Biochemist: A phenylalanine on a loop stands out at this site, which is otherwise made mostly of strands. The target is the RCK C-terminal domain of MG323, an uncharacterized protein from Mycoplasma genitalium.

Its sequence is: HGLENEIINLGNEIIFIRSAVNNKAFFNKRLEEINFRQNTDANIISIMRSNKTVVFPLGPNTEIQPGDIITAVCQQKSLNKYLNYINP

The 72-residue minibinder starts as: MNILEEIKKEVTEAVKETIRKLGYFDPDLYKERIKNAPEEEKEKLKKELEEKKKKVQEFAEKIADEYVESLQ

Computed backbone of the complex, before any changes:
Amino acid sequence: HGLENEIINLGNEIIFIRSAVNNKAFFNKRLEEINFRQNTDANIISIMRSNKTVVFPLGPNTEIQPGDIITAVCQQKSLNKYLNYINP
Amino acid sequence: MNILEEIKKEVTEAVKETIRKLGYFDPDLYKERIKNAPEEEKEKLKKELEEKKKKVQEFAEKIADEYVESLQ
């Protein structure tokens, strides 16, 4: 697997993160159900499906699926919280 | 200009607007911060603003490229 996480630092505390989703508890759940922002202090921007389809913009009814790669944004201080949630 | 180029531009701007609305980077608020900063810090902050604008633009374009690719 290339990188499980790819981090792009904007400088000054803001980072963009690309992550394969390995938390099986998320599979086939809507974004609204997993409370991603509440649990991580990060925001998901887009999702790339295993078939390379890109979902943007996202809504509360958008589902996480096996094989998804998410692109998220967060503050630097939230990085560990994000990583622990997406890849427990 | 072809439709794919127009879609890329629209998605790029939508991603930038999403980042702004989420509170991660707003160039206009950053300019106001520069205006109110001590004079000796203004040039540093101006350089940081331009670098952040470039990085956010590049990030948004990367998502837009992938989005357009997924349509083909």

How do they meet?

Structural biologist: Every structure and outcome here comes from computation, not from measurement. That phenylalanine, target F56, lies against binder V11, A14 and V15 in helix 1. Binder Y24 reaches in from a loop, and helix 3 runs across the strands from target L10 to V54. Each step mutates the incumbent, the best binder so far, and is compared with it.

Biochemist: We begin with F59M/I63R. Binder F59 rests on target F16 and T71, while I63 only grazes target R18, I45, S46 and T71.

Structural biologist: The pair is predicted to be strongly deleterious, and no reliable pose emerges. An arginine so near target R18 might be repelled, but I cannot separate that from the loss of the ring.

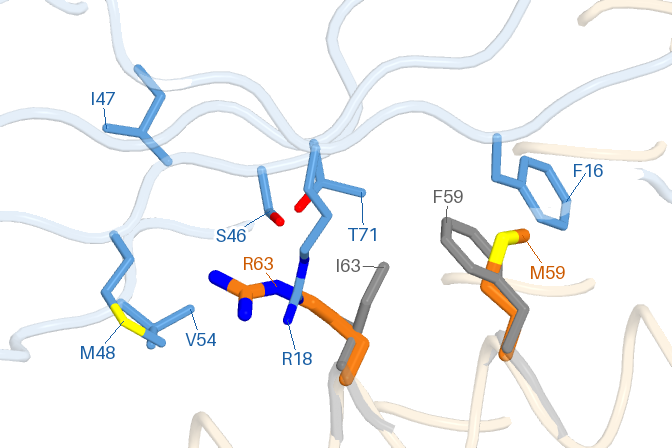
I63R and F59M laid onto the earlier pose near target F16, R18 and T71, with old side chains gray, new ones orange and target residues blue. These views use one predicted model apiece and draw its polar contacts as dashes; a bond that most other predictions lack is treated as absent in the text.

Biochemist: What about T18Q/K55I? Binder T18 hardly reaches target I45 and F56. K55 lies on target L10 and hydrogen-bonds to the backbone of N9.

Structural biologist: This is predicted to stabilize the complex, and it becomes the incumbent. Binder Q18 packs against target F56, and I55 against target L10 and F16. Binder V15, V56 and I63 pick up contacts too. Added nonpolar packing probably outweighs the lost hydrogen bond, though either mutation could be responsible.

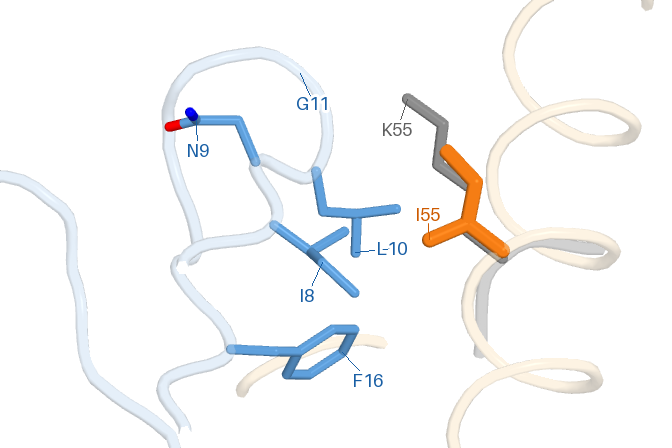
K55I beside target N9, L10 and F16.

Biochemist: Next is V56W/E66Q. Binder V56 touches target L10 and F16, and E66 forms a salt bridge with target R18 while lying against M48.

Structural biologist: A large destabilization is predicted. The tryptophan only brushes target L10, and the glutamine scarcely meets target R18 or V54. The ring may be too bulky to settle where valine fits, and a neutral amide cannot replace the charge pairing.

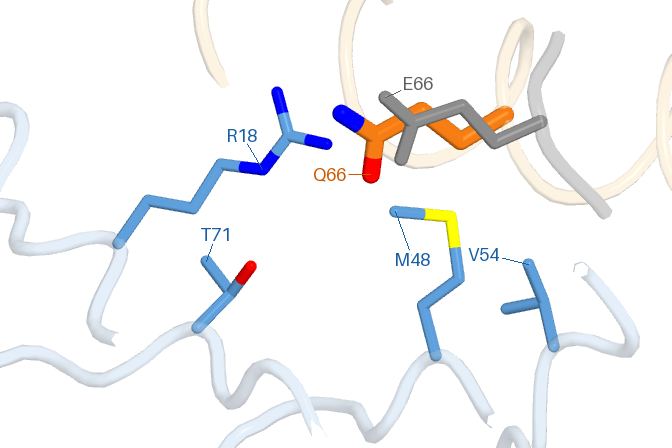
E66Q near target R18, M48 and V54.

Biochemist: And Y24G/E66W? Besides the bridging glutamate, that replaces a tyrosine that packs on target I14, N43, V73 and C74 and hydrogen-bonds to N43 and the V73 backbone.

Structural biologist: It is predicted to be highly deleterious, with no dependable pose. Glycine has no side chain to offer and tryptophan no charge, so the binder plausibly loses two anchors at once.

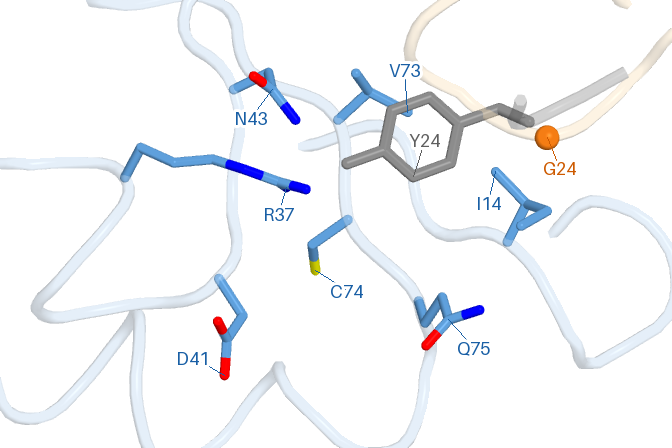
Y24G laid onto the earlier pose, among target I14, N43, V73 and C74.

Biochemist: I19L/I63L swaps two isoleucines for their isomer. Binder I19 contacts target F16, and I63 contacts target T71.

Structural biologist: The prediction is neutral, so the incumbent stays. Both contacts persist and L19 adds target V73, but binder V15 leaves target I45 and binder S70 loses a hydrogen bond to the target V54 backbone. Small gains and losses seem to cancel.

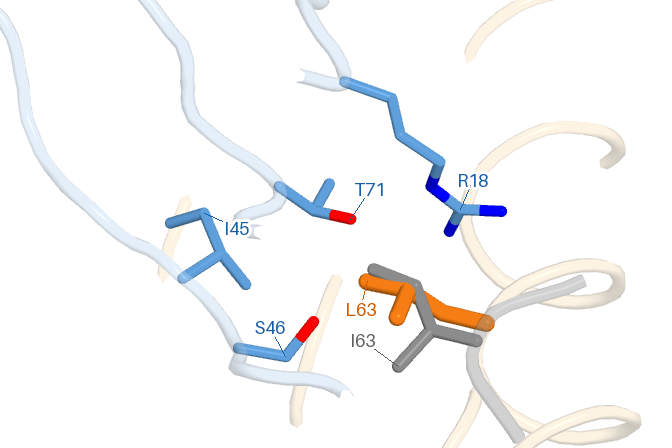
I63L near target I45 and T71.

Biochemist: Now V15I/Q18Y/Y24I/K52M. Binder V15 touches target I45 and F56, Q18 shares F56, Y24 has its hydrogen-bonded site, and K52 lies on target L10.

Structural biologist: Together they are predicted to destabilize the complex. Binder Y18 packs on target I45 and bonds to the I44 backbone, and M52 keeps target L10. However, binder I24 holds only target I14 and V73, I15 keeps only F56, and binder V11 and Y67 leave F56. Thinner packing at both sites may explain it.

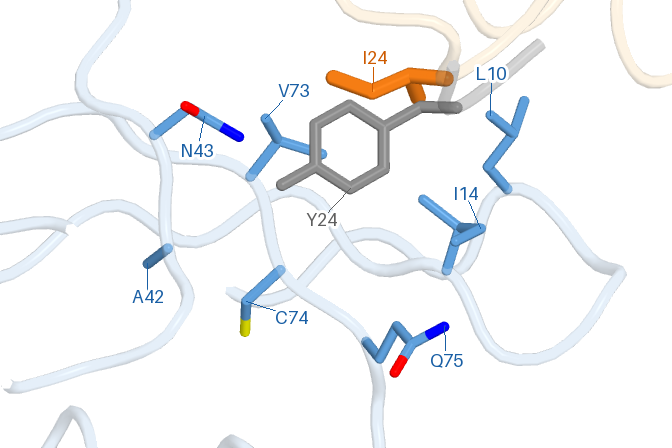
Y24I facing target I14, N43 and V73.

Biochemist: How does I55T/E66Q fare? Binder I55 spans target L10 and F16, and E66 pairs with target R18.

Structural biologist: It is predicted to be deleterious. Threonine keeps target L10 but loses F16, and glutamine again gives up the salt bridge. The drop is smaller than with V56W/E66Q, which hints that the tryptophan carries a cost of its own.

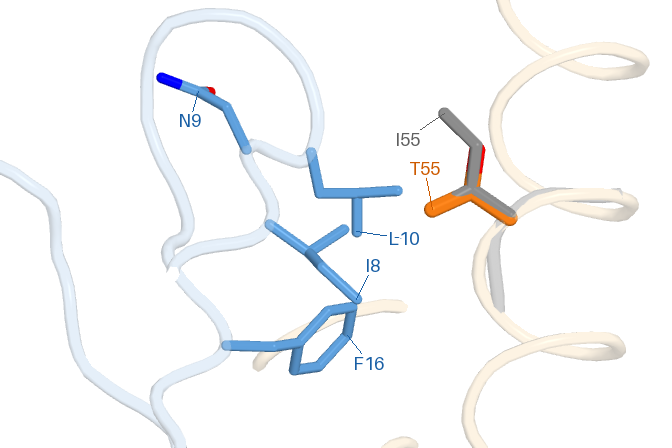
I55T beside target L10 and F16.

Biochemist: Then I19R/Y24M/K52G/Y67V. Binder I19 sits on target F16, Y24 by target N43 and V73, K52 on target L10, and Y67 on target V54 and F56.

Structural biologist: These are predicted to destabilize the complex severely, and the binder has no trustworthy placement. Three side chains shrink and a charge arrives at a nonpolar contact. Any of those could hurt.

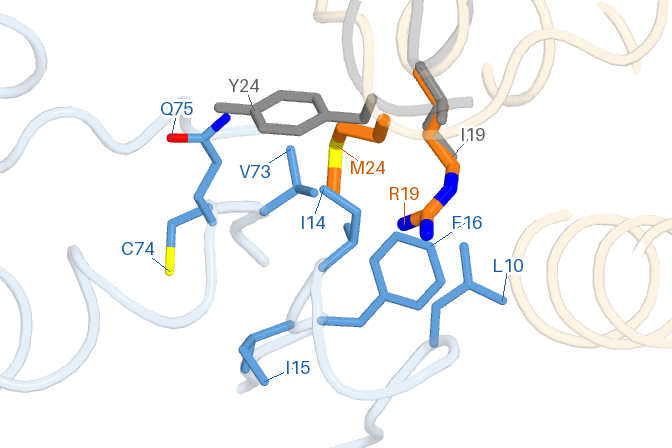
Y24M and I19R laid onto the earlier pose near target I14, F16 and V73.

Biochemist: Consider Y24V/K62R. The tyrosine has its usual partners, and binder K62 forms a salt bridge with target E6, close to the like charge of target R18.

Structural biologist: That combination is predicted to be strongly deleterious. Binder R62 preserves the bridge, whereas V24 retains only target I14 and V73, without either hydrogen bond. The contacts point to the missing tyrosine as the likelier cause.

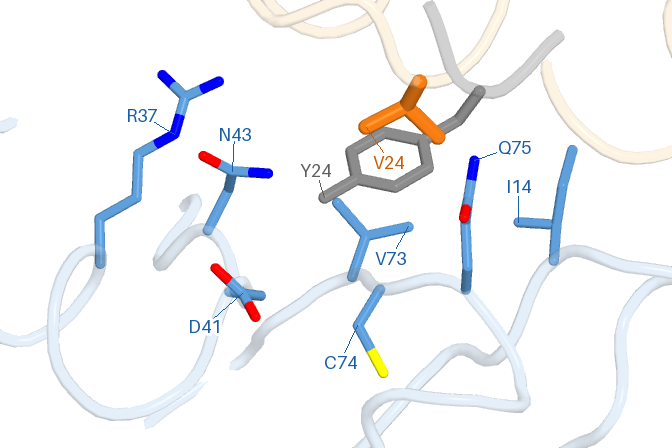
Y24V near target I14, N43, V73 and C74.

Biochemist: What of K52M/K62R? Those lysines contact target L10 and E6, respectively.

Structural biologist: They are predicted to be beneficial, and both enter the incumbent. Binder M52 covers target N12 as well as L10, and R62 still pairs with target E6, although binder I63 leaves T71. An uncharged, flexible chain may suit the surface around that leucine. Since K62R is accommodated here, Y24V looks more responsible for the previous step.

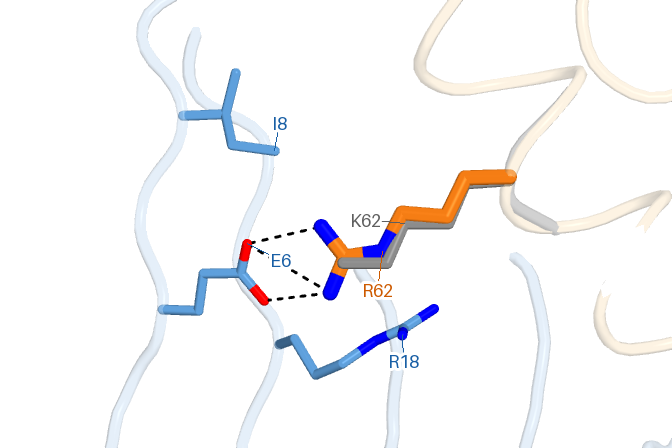
K62R with target E6, I8 and R18.

Biochemist: Next, M52L/E66W. Binder M52 lies across target L10 and N12, and E66 meets target R18 and M48.

Structural biologist: Predicted stability falls sharply. The leucine touches only target N12, and binder V56 slips off target F16. Tryptophan does pack against target R18, but that is probably a poor substitute for an opposite charge.

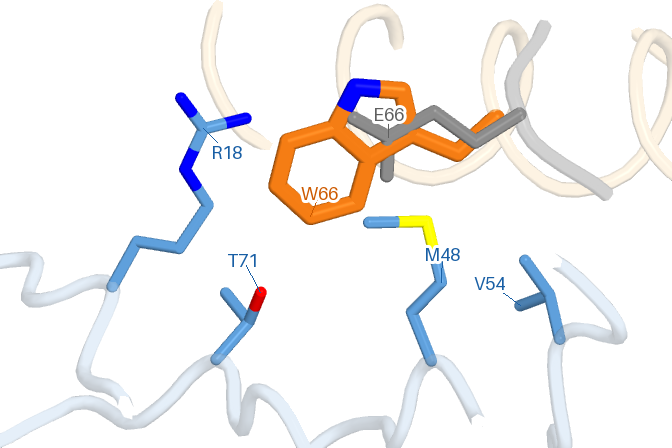
E66W near target R18 and M48.

Biochemist: And V11F/E66V? Binder V11 contacts target F56, and the glutamate is the same bridging residue.

Structural biologist: This step is predicted to be very deleterious. Binder F11 remains on target F56 without adding a partner. V66 packs on target M48 and V54, while binder S70 loses target T53 and V54. Nonpolar contact at position 66 apparently does not repay the lost bridge, though F11 may contribute.

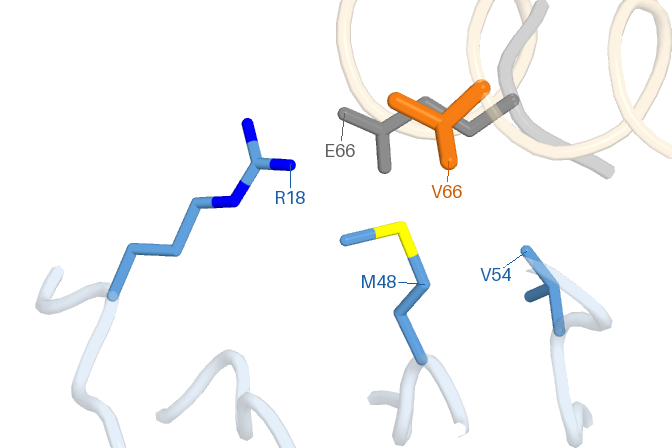
E66V among target R18, M48 and V54.

Biochemist: M52T/I55V/F59L/R62M runs along helix 3. Binder M52 touches target L10 and N12, I55 target L10, F59 target F16 and T71, and R62 target E6.

Structural biologist: The set is predicted to destabilize the complex. Binder T52 hydrogen-bonds to target N12, V55 keeps target L10, and L59 reaches target I8, L10 and F16. But M62 cannot form the salt bridge, and binder V56 loses both its partners. Those losses likely outweigh the new contacts.

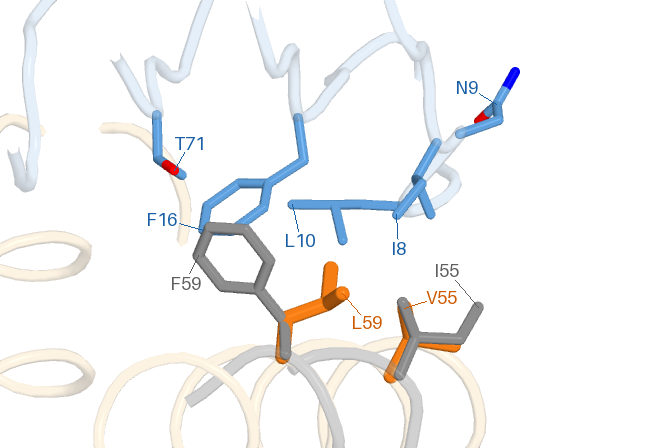
F59L and I55V near target I8, L10 and F16.

Biochemist: Take A14G/I19L/K31E/F59Q. Binder A14 rests on target F56, I19 on target F16, and F59 on target F16 and T71. K31, in helix 2, has no lasting target contact.

Structural biologist: This is predicted to be beneficial, so all four carry forward. Binder L19 adds target V73, Q59 packs on target I8 and F16, G14 just skims target F56, and E31 remains off the interface. Helix 2 now engages target N12, through packing by binder Y30 and a hydrogen bond from R33, and binder M52 gains target G11. That wider footprint may offset binder Y24 losing its backbone bond and V56 losing target F16. No single mutation can be credited.

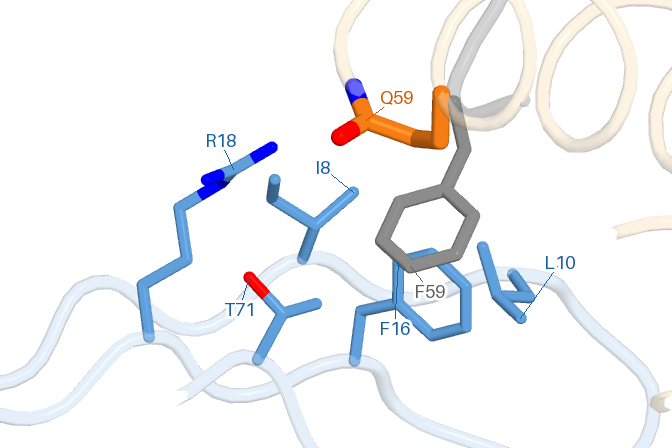
F59Q near target I8, F16 and T71.

Biochemist: What happens with L19N/Y24I/Q59Y/E66W? Binder L19 covers target F16 and V73, Y24 bonds to target N43, Q59 touches target I8 and F16, and E66 pairs with target R18.

Structural biologist: A heavy loss of stability is predicted, and no convincing pose is found. The tyrosine and the salt bridge disappear while a nonpolar contact turns polar, so this says little about Y59 itself.

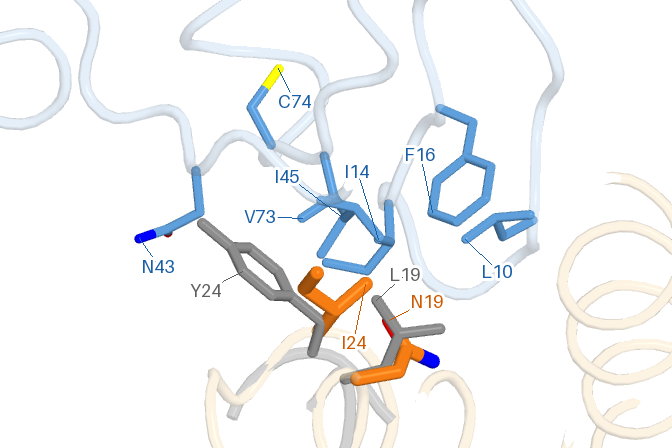
Y24I and L19N laid onto the earlier pose near target F16, N43 and V73.

Biochemist: Now L22F/Q59V. Binder L22 leans on target N43, and Q59 on target I8 and F16.

Structural biologist: The predicted effect is deleterious. Binder F22 adds target I45, V59 keeps both partners, and Y24 regains its backbone bond. Binder M52 loses packing on target I14, and R62 on target R18. The contacts do not clearly explain the decline.

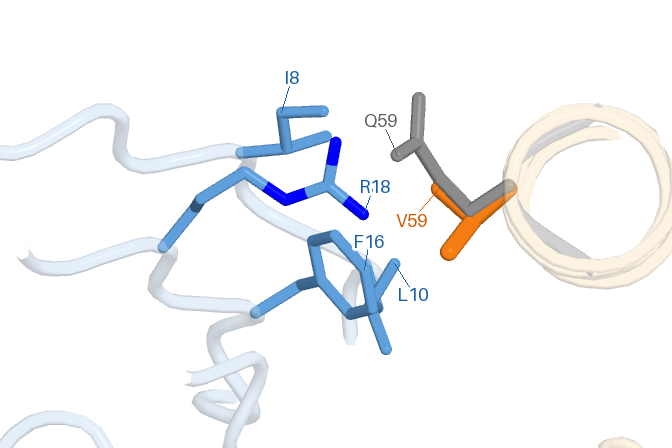
Q59V beside target I8 and F16.

Biochemist: Then Q18E/Y30W/R33F/E66P. Binder Q18 touches target F56, Y30 and R33 hold target N12, and E66 bridges to target R18.

Structural biologist: It is predicted to be strongly destabilizing, and the binder adopts another pose. Binder E18 now pairs with target R18 and touches T71, W30 and F33 make no sustained contact, and P66 grazes target R37 and N43. Proline may distort helix 3, and the relocated acid may favor the new arrangement.

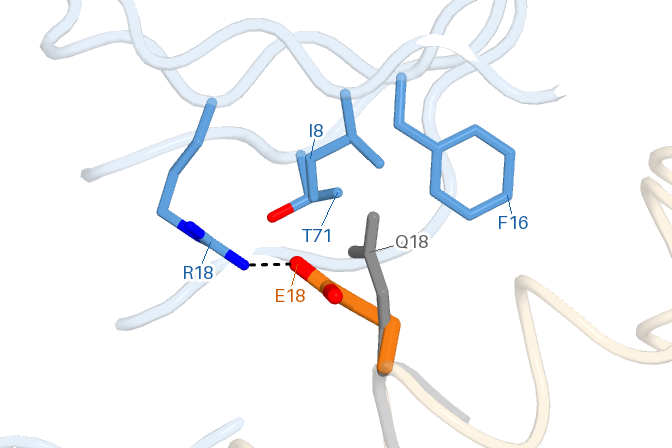
Q18E near target R18 and T71, with the old binder laid onto the new pose.

Biochemist: And L22N/Y30W/E66Y/S70A? Binder L22 contacts target N43, Y30 target N12, E66 target R18 and M48, and S70 target T53 and V54.

Structural biologist: These are predicted to be highly deleterious, also with a changed pose. Binder N22 bonds to target S46 and packs on V54, Y66 moves to target R37 and N43, and W30 and A70 are disengaged. Losing the bridge to target R18 may help free the binder to shift.

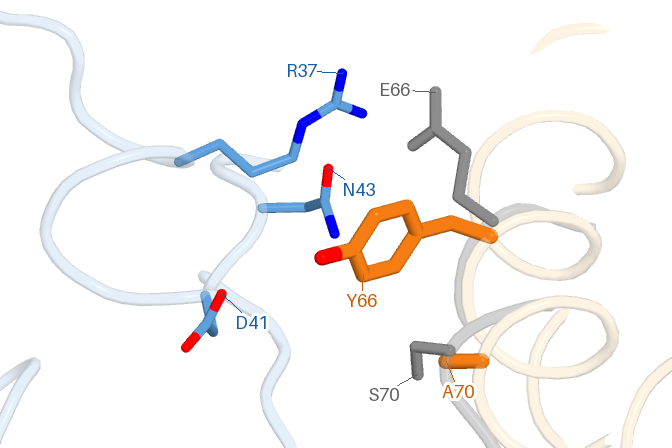
E66Y and S70A with target R37, D41 and N43, the old binder laid onto the new pose.

Biochemist: What about G14A/Q18L? Binder G14 barely meets target F56, and Q18 packs against it.

Structural biologist: The pair is predicted to destabilize the complex greatly, leaving no credible pose. Earlier incumbents accommodate alanine at 14, so I suspect the leucine or the combination, but there are no new contacts to settle it.

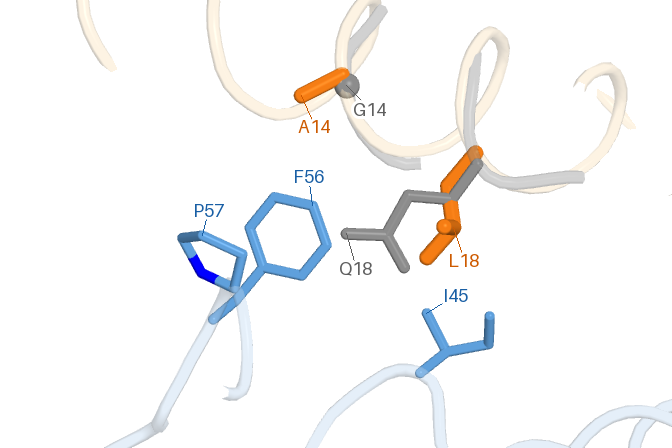
Q18L and G14A laid onto the earlier pose near target I45, F56 and P57.

Biochemist: Which design comes out best overall?

Structural biologist: The one carrying A14G/T18Q/I19L/K31E/K52M/K55I/F59Q/K62R. It has a confidently modelled interface and is predicted to bind far better than the start.

Its sequence is: MNILEEIKKEVTEGVKEQLRKLGYFDPDLYEERIKNAPEEEKEKLKKELEEMKKIVQEQAERIADEYVESLQ

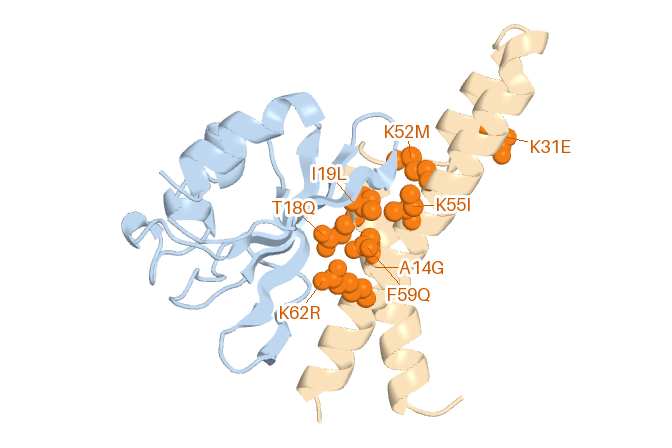
The whole final complex, target pale blue and binder pale orange, with side chains that differ from the start as orange spheres.

Biochemist: So what does this target want from a binder?

Structural biologist: The predictions favor keeping binder Y24, whose ring packs among target I14, V73 and C74 and which hydrogen-bonds to N43, and binder E66, opposite target R18. Every variant replacing either scores worse, though always alongside other mutations. A positive side chain at binder 62 suits target E6.

Around target L10, they favor moderate nonpolar side chains: binder M52, I55 and V56. Target F16 takes leucine or isoleucine at binder 19, and accepts glutamine at 59 in place of a ring. Binder V11, V15, Q18 and Y67 surround target F56, while Y30 and R33 extend the interface to target N12.

The changes to avoid, on these predictions, are removing the tyrosine or either salt bridge and, more tentatively, putting large rings at binder 11 or 56, charged or polar groups at 19, arginine at 63 or leucine at 18.